Reshaping a minibinder for a bacterial HxlR-type protein

The surface covered by this 76-residue minibinder is a largely helical patch on a bacterial HTH hxlR-type domain-containing protein. It mixes aromatic and aliphatic side chains with several charged ones, mostly positive. All structures here are models, and every effect on binding is a computed estimate that no experiment has tested.

The target sequence is MEKMTTQADCSHVECLREPPPEIAATLAVLDGKWKMLILWQLFRRTCRFNEMRRAIPGVSQHMLTVQLRELESEGIISRTVFPEVPPRVEYALTEHGRSLGHVMRALYEWGETHLARAPLSHPAKADAVQAENRI

The starting binder is SDDPEDLEILMYLMLFYLARRLPQDDPEARAALRRAAEMIEEYKRARRAGASDEELDDLADEFQDFFFSVLARFER

The binder's helix 1 runs across the target from R105 and Y108, past F43 and W40, to K33 and D31. Its helix 3 meets the target's R44, W40, L37, I56 and P57. Every change below is made in the binder, and each mutant is compared with the current lead, the best design up to that point.

Does the M11->I mutant bind the target more tightly than the starting design? No, predicted binding is essentially unchanged. In helix 1, methionine and isoleucine both rest against the target's W40, so either hydrophobic shape seems to serve. M11 stays.

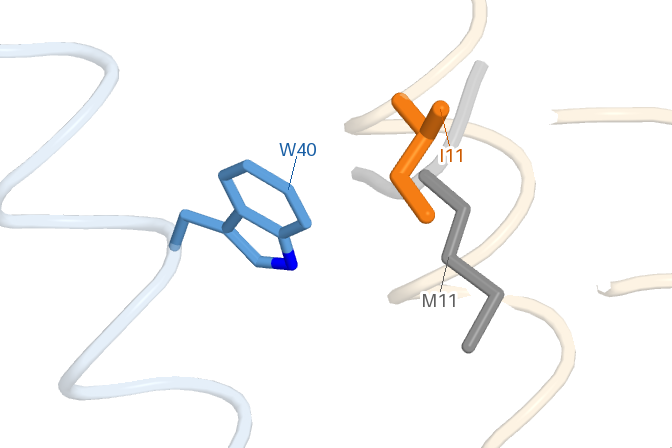
M11->I beside the target's W40, with the old side chain gray, the new one orange and target residues blue. In every panel, a dashed line is a polar contact in that particular model; the text follows the consensus of the predictions, so the two can differ.

If M14->R were the only difference, would binding stay the same? No, it is predicted to fall sharply. M14 in helix 1 lies against the target's M36 and W40, whereas the arginine mutant cannot be placed on the target reliably. Burying a charge against those hydrophobic side chains is probably too costly, and M14 is kept.

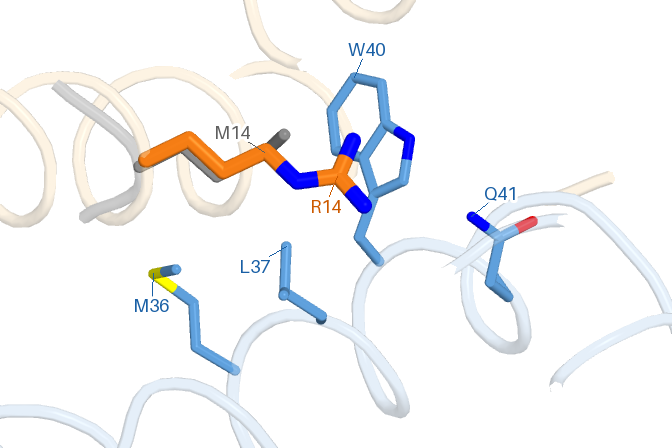
M14->R laid onto the earlier pose, with the target's M36, L37, W40 and Q41.

Is F67->V good or bad for binding? Neither, by prediction. The phenylalanine in helix 3 touches the target's L37, while the smaller valine makes no lasting contact. That interaction appears dispensable, but removing it gains nothing, so F67 remains.

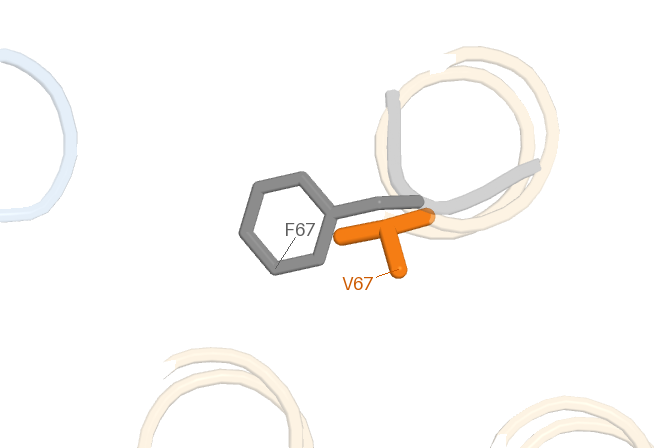
F67->V with the old binder laid onto the new pose and no target residue close enough to draw.

Would you agree that A60->F makes a better binder? The prediction disagrees: it binds far worse. The small A60 of helix 3 sits against the target's W40, and with phenylalanine there no dependable binding arrangement emerges. There is probably no room for a ring, so alanine stays.

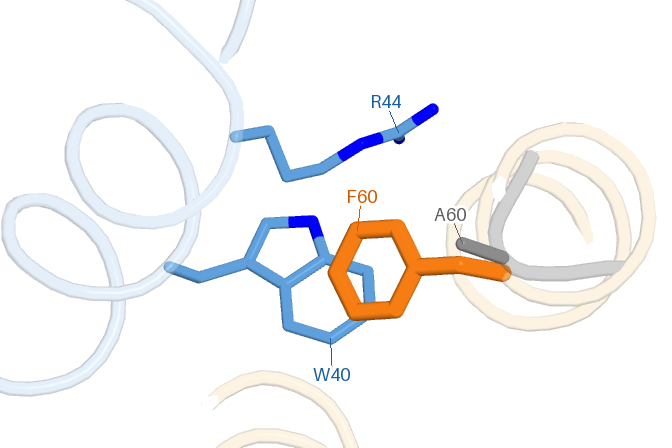
A60->F laid onto the earlier pose, with the target's W40 and R44.

Would the binder bind better or worse after F16->V? Better, in the model. Neither side chain at this helix 1 position steadily touches the target, so direct contacts do not explain the gain. Elsewhere, the binder's P4 gains a backbone hydrogen bond to the target's R105 and a contact with Y108, while its E5 lets go of R105. This mutant becomes the current lead.

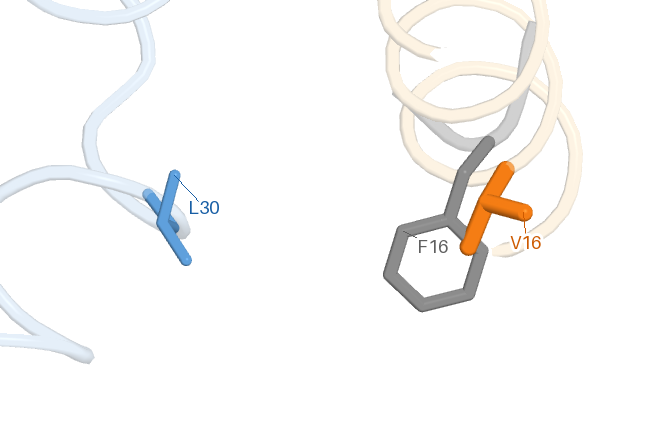
F16->V with the target's L30.

If I9->A and M11->Q went in together, would the complex be more or less stable? Less stable, as computed. In helix 1, I9 touches the target's M104, R105 and Y108, but alanine reaches only the first two. Q11 still meets W40, and the binder's P4 loses its new contacts. The pair cannot tell us which change is responsible, and neither is kept.

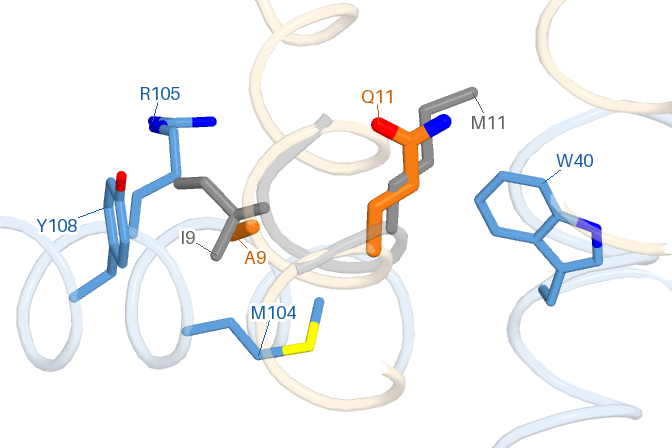
I9->A and M11->Q with the target's W40, M104, R105 and Y108.

Does the D6->I mutant bind more tightly than the current lead? Yes, it is predicted to. D6 in helix 1 forms a salt bridge with the target's R105 but also lies against F43 and G101. Isoleucine gives up the bridge and keeps the packing, and its nonpolar surface probably suits that spot better.

The binder also shifts: its E5 regains R105, though close to the target's like-charged E109, while its P4 loses R105 and Y108 and its L13 loses M104. I6 joins V16 in the current lead.

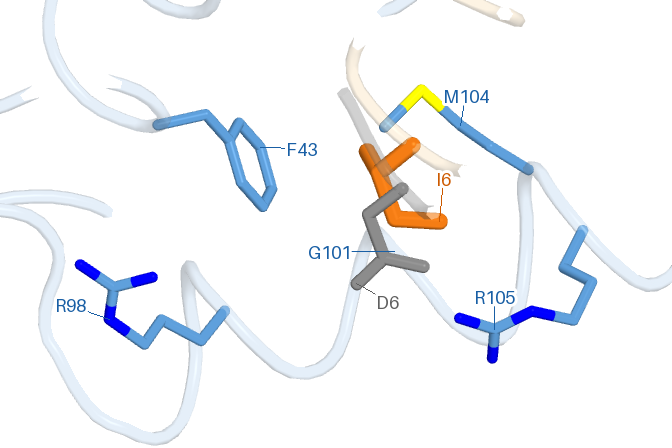
D6->I with the target's F43, R98, G101, M104 and R105.

If Y17->R and F68->L were the only differences, would binding hold steady? No, a large drop is expected. In helix 1, Y17 hydrogen-bonds to the target's K33 and packs against K33 and M36; arginine keeps only M36 and may be repelled by the lysine. In helix 3, F68 covers the target's L37, I56 and P57, but leucine touches only P57. The binder shifts, and its F67 also leaves L37. Either change could be responsible, and both are discarded.

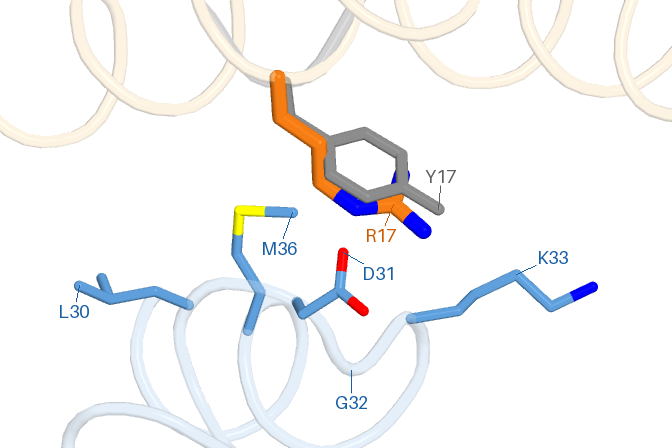
Y17->R with the old binder laid onto the new pose, near the target's D31, K33 and M36.

Is D3->N good or bad for binding? The model says neither. In the current lead this loop aspartate only grazes the target's F43. Asparagine hydrogen-bonds to the F43 backbone and to R98, but exposed bonds compete with water, which may be why they add so little. D3 stays.

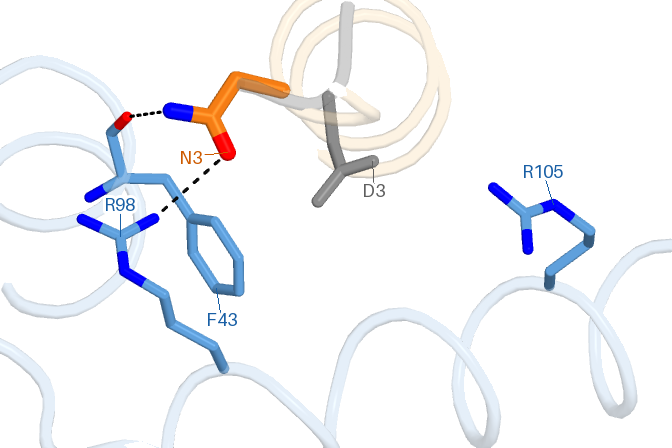
D3->N with the target's F43, R98 and R105.

Would you agree that D57->E improves the binder? No, the two are about equal in predicted binding. Both acids form salt bridges from helix 3 to the target's R44 and R45, although a backbone hydrogen bond to R44 disappears with glutamate. Either length seems to suit these flexible arginines, and D57 is retained.

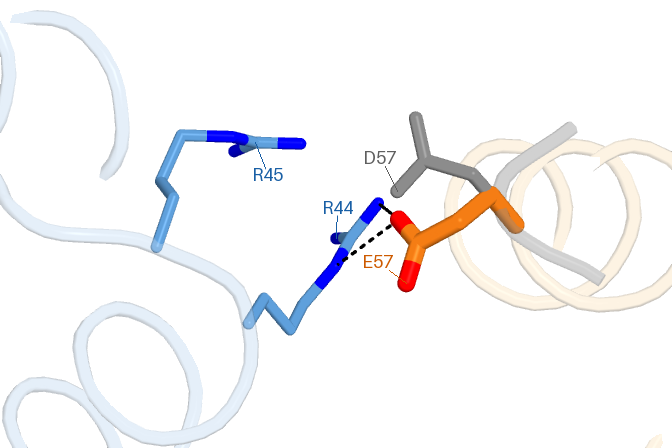
D57->E with the target's R44 and R45.

Would binding be better or worse after L10->T? Much worse, by prediction. From helix 1, L10 reaches the target's W40, F43 and M104, whereas threonine touches only W40. The binder's L13 picks up M104, and its E5 loses packing against R105. A shorter, more polar side chain probably fills this hydrophobic hollow poorly. Leucine stays.

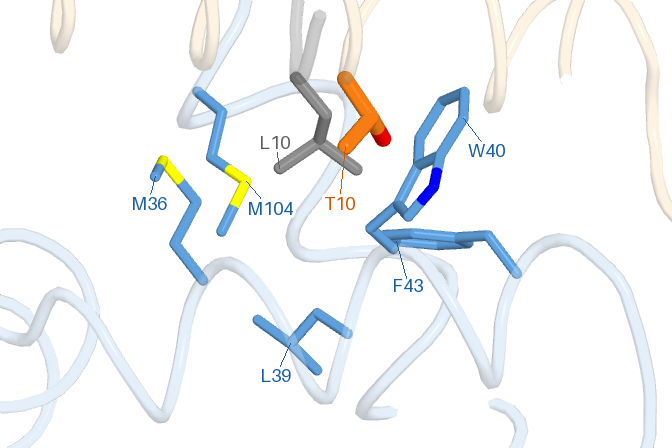
L10->T with the target's M36, L39, W40, F43 and M104.

If F68->L went in alone, would the complex be more or less stable? Far less stable, in the model. Leucine holds on to the target's L37 and P57 but misses I56, suggesting that the ring's reach matters. The binder also loses contacts from L7 to F43, M14 to L37 and D57 to R45. This change could by itself account for the earlier result with Y17->R, leaving that arginine's effect unknown. F68 is kept.

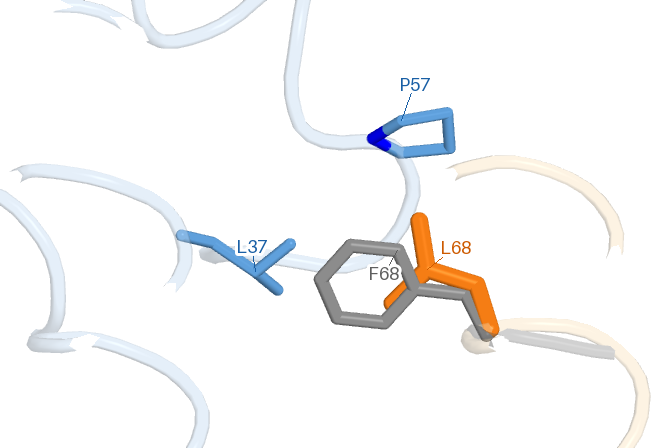
F68->L with the old binder laid onto the new pose, beside the target's L37 and P57.

Does a mutant with A60->G and Q64->S bind more tightly than the current lead? No, predicted binding is much weaker. Glycine merely brushes the target's W40 and R44, and may loosen helix 3. One turn along, serine still touches W40 but loses glutamine's hydrogen bonds to W40, Q41 and R44. The two effects cannot be separated, and neither change is adopted.

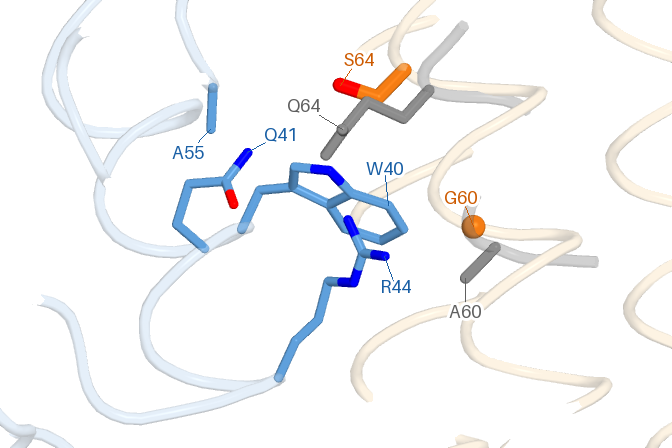
A60->G and Q64->S with the target's W40, Q41, R44 and A55.

If D2->E and L13->F were the only differences, would binding remain the same? No, it is predicted to increase. Neither acid at loop position 2 has a lasting contact with the target. In helix 1, L13 only skims the target's L30 and M36, while the larger phenylalanine settles against M104, although the binder's M14 loses L37. The ring is a plausible source of the gain, but it is not tested alone. Both changes enter the current lead.

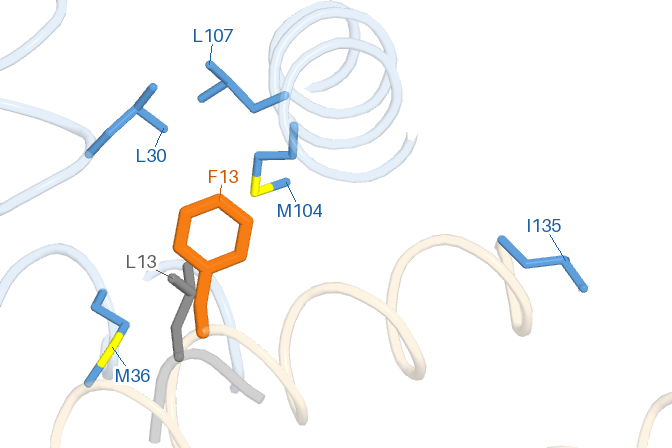
L13->F with the target's L30, M36, M104 and L107.

Is L10->I good or bad for binding? Very bad, according to the prediction. Isoleucine touches the same target residues as leucine, W40, F43 and M104, so the contacts do not explain the drop. Branching next to the backbone may spoil the fit or strain the helix. L10 remains.

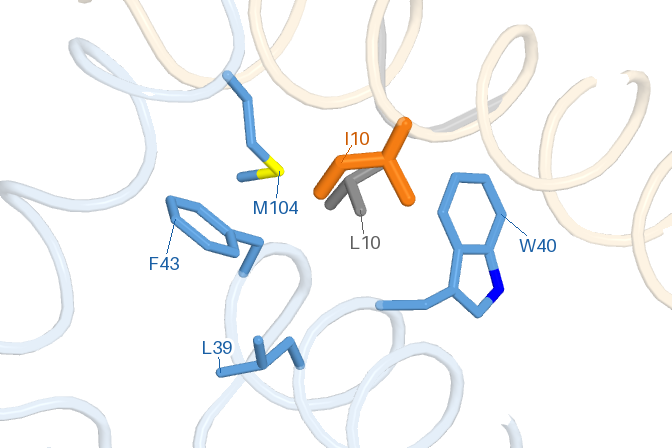
L10->I with the target's L39, W40, F43 and M104.

Would you agree that F68->M makes a better binder? No, it is expected to bind worse. Like leucine, methionine touches the target's L37 and P57 but not I56, which again suggests a need for the broad ring. New contacts from the binder's F13 to L107 and its Q64 to the A55 backbone do not make up the difference. F68 stays.

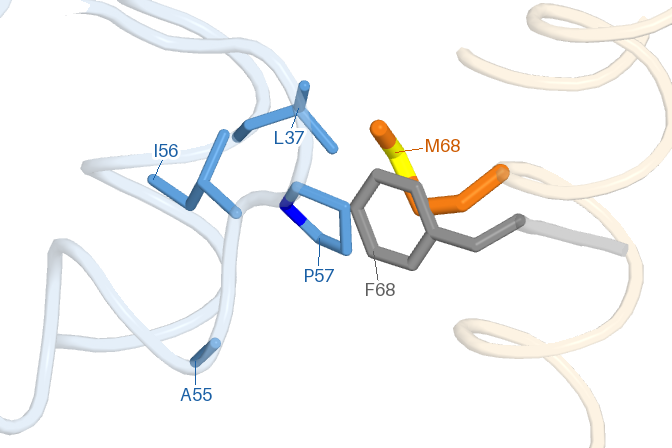
F68->M with the target's L37, A55, I56 and P57.

Would the binder bind better or worse after E5->R? Worse, as modelled. E5 in helix 1 lies against the target's R105 and forms a salt bridge with it. Arginine pairs with the target's E109 instead, but loses that packing and brings a positive charge near R105, probably a poor trade. E5 is retained.

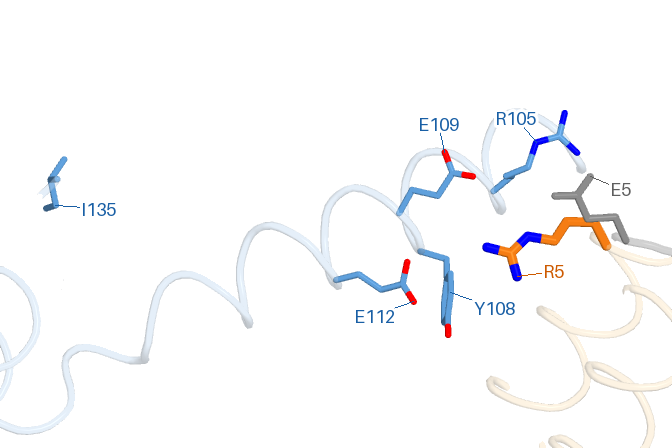
E5->R with the target's R105, Y108, E109 and E112.

If I9->A went in alone, would the complex be more or less stable? Much less stable, by prediction. Alanine again keeps the target's M104 and R105 but falls short of Y108. The binder's F13 gains L30, while its Q64 loses a hydrogen bond to R44. Both mutants with A9 fare poorly, suggesting that isoleucine's bulk is needed, and I9 stays.

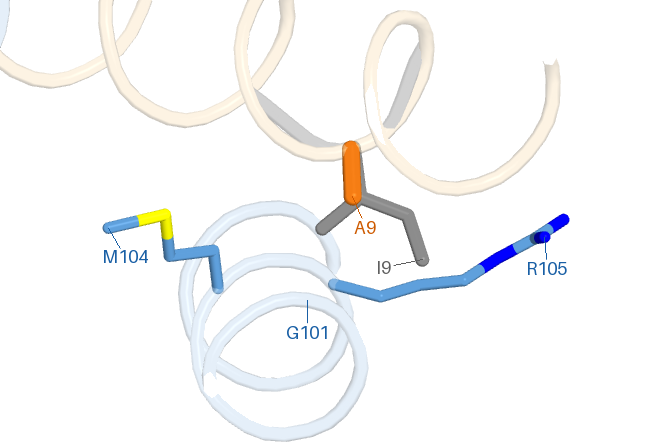
I9->A with the old binder laid onto the new pose, near the target's G101, M104 and R105.

Does the L10->N mutant bind more tightly than the current lead? No, its computed binding is far weaker. Asparagine touches the target's W40 and M104, loses F43 and puts a polar amide in hydrophobic surroundings. Taken with threonine and isoleucine, this suggests that the site needs both leucine's shape and its nonpolar character. L10 is kept.

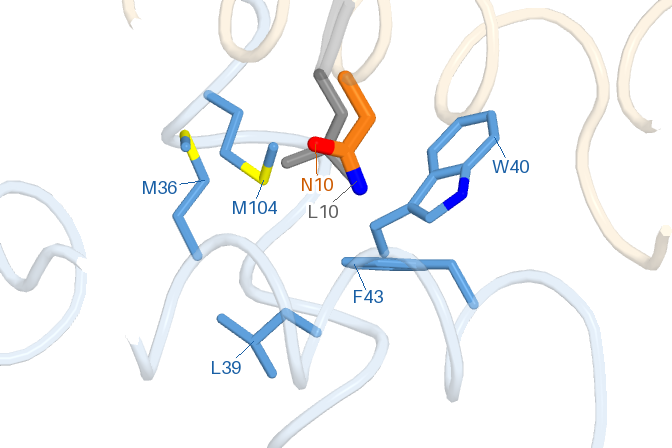
L10->N with the target's M36, L39, W40, F43 and M104.

The best design overall carries D2->E, D6->I, L13->F and F16->V. It is predicted to bind far better than the starting binder, and its interface is modelled with confidence.

Its sequence is SEDPEILEILMYFMLVYLARRLPQDDPEARAALRRAAEMIEEYKRARRAGASDEELDDLADEFQDFFFSVLARFER

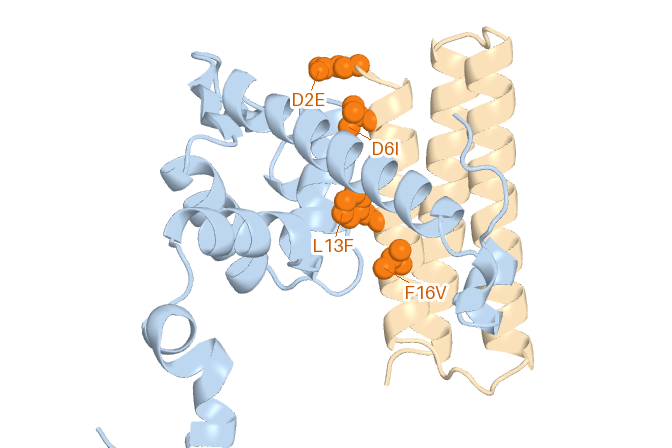
The whole final complex, with the target pale blue, the binder pale orange and side chains that differ from the start as orange spheres.

For this target, the predictions favor closely fitted hydrophobic side chains along the binder's helix 1. Leucine at 10 suits the target's W40, F43 and M104, isoleucine at 9 reaches Y108, and methionine at 14 covers M36 and W40. Isoleucine does better than aspartate at 6, against F43 and G101. Phenylalanine at 13, against M104, is favored too, though only tested alongside E2, and valine at 16 helps without a steady contact. On helix 3, the models favor a small alanine at 60 against W40 and phenylalanine at 68 across L37, I56 and P57.

Around this core, the favored design places acids at binder positions 5, 57 and 61 to meet the target's R105, R44 and R45, and keeps the hydrogen-bonding Q64. Positions 3, 11, 57 and 67 each tolerate a substitution. The predictions argue against arginine at 5 or 14, a bulky ring at 60, smaller side chains at 9 or 68, shrinking 60 and 64 together, and replacing L10, even with its isomer isoleucine.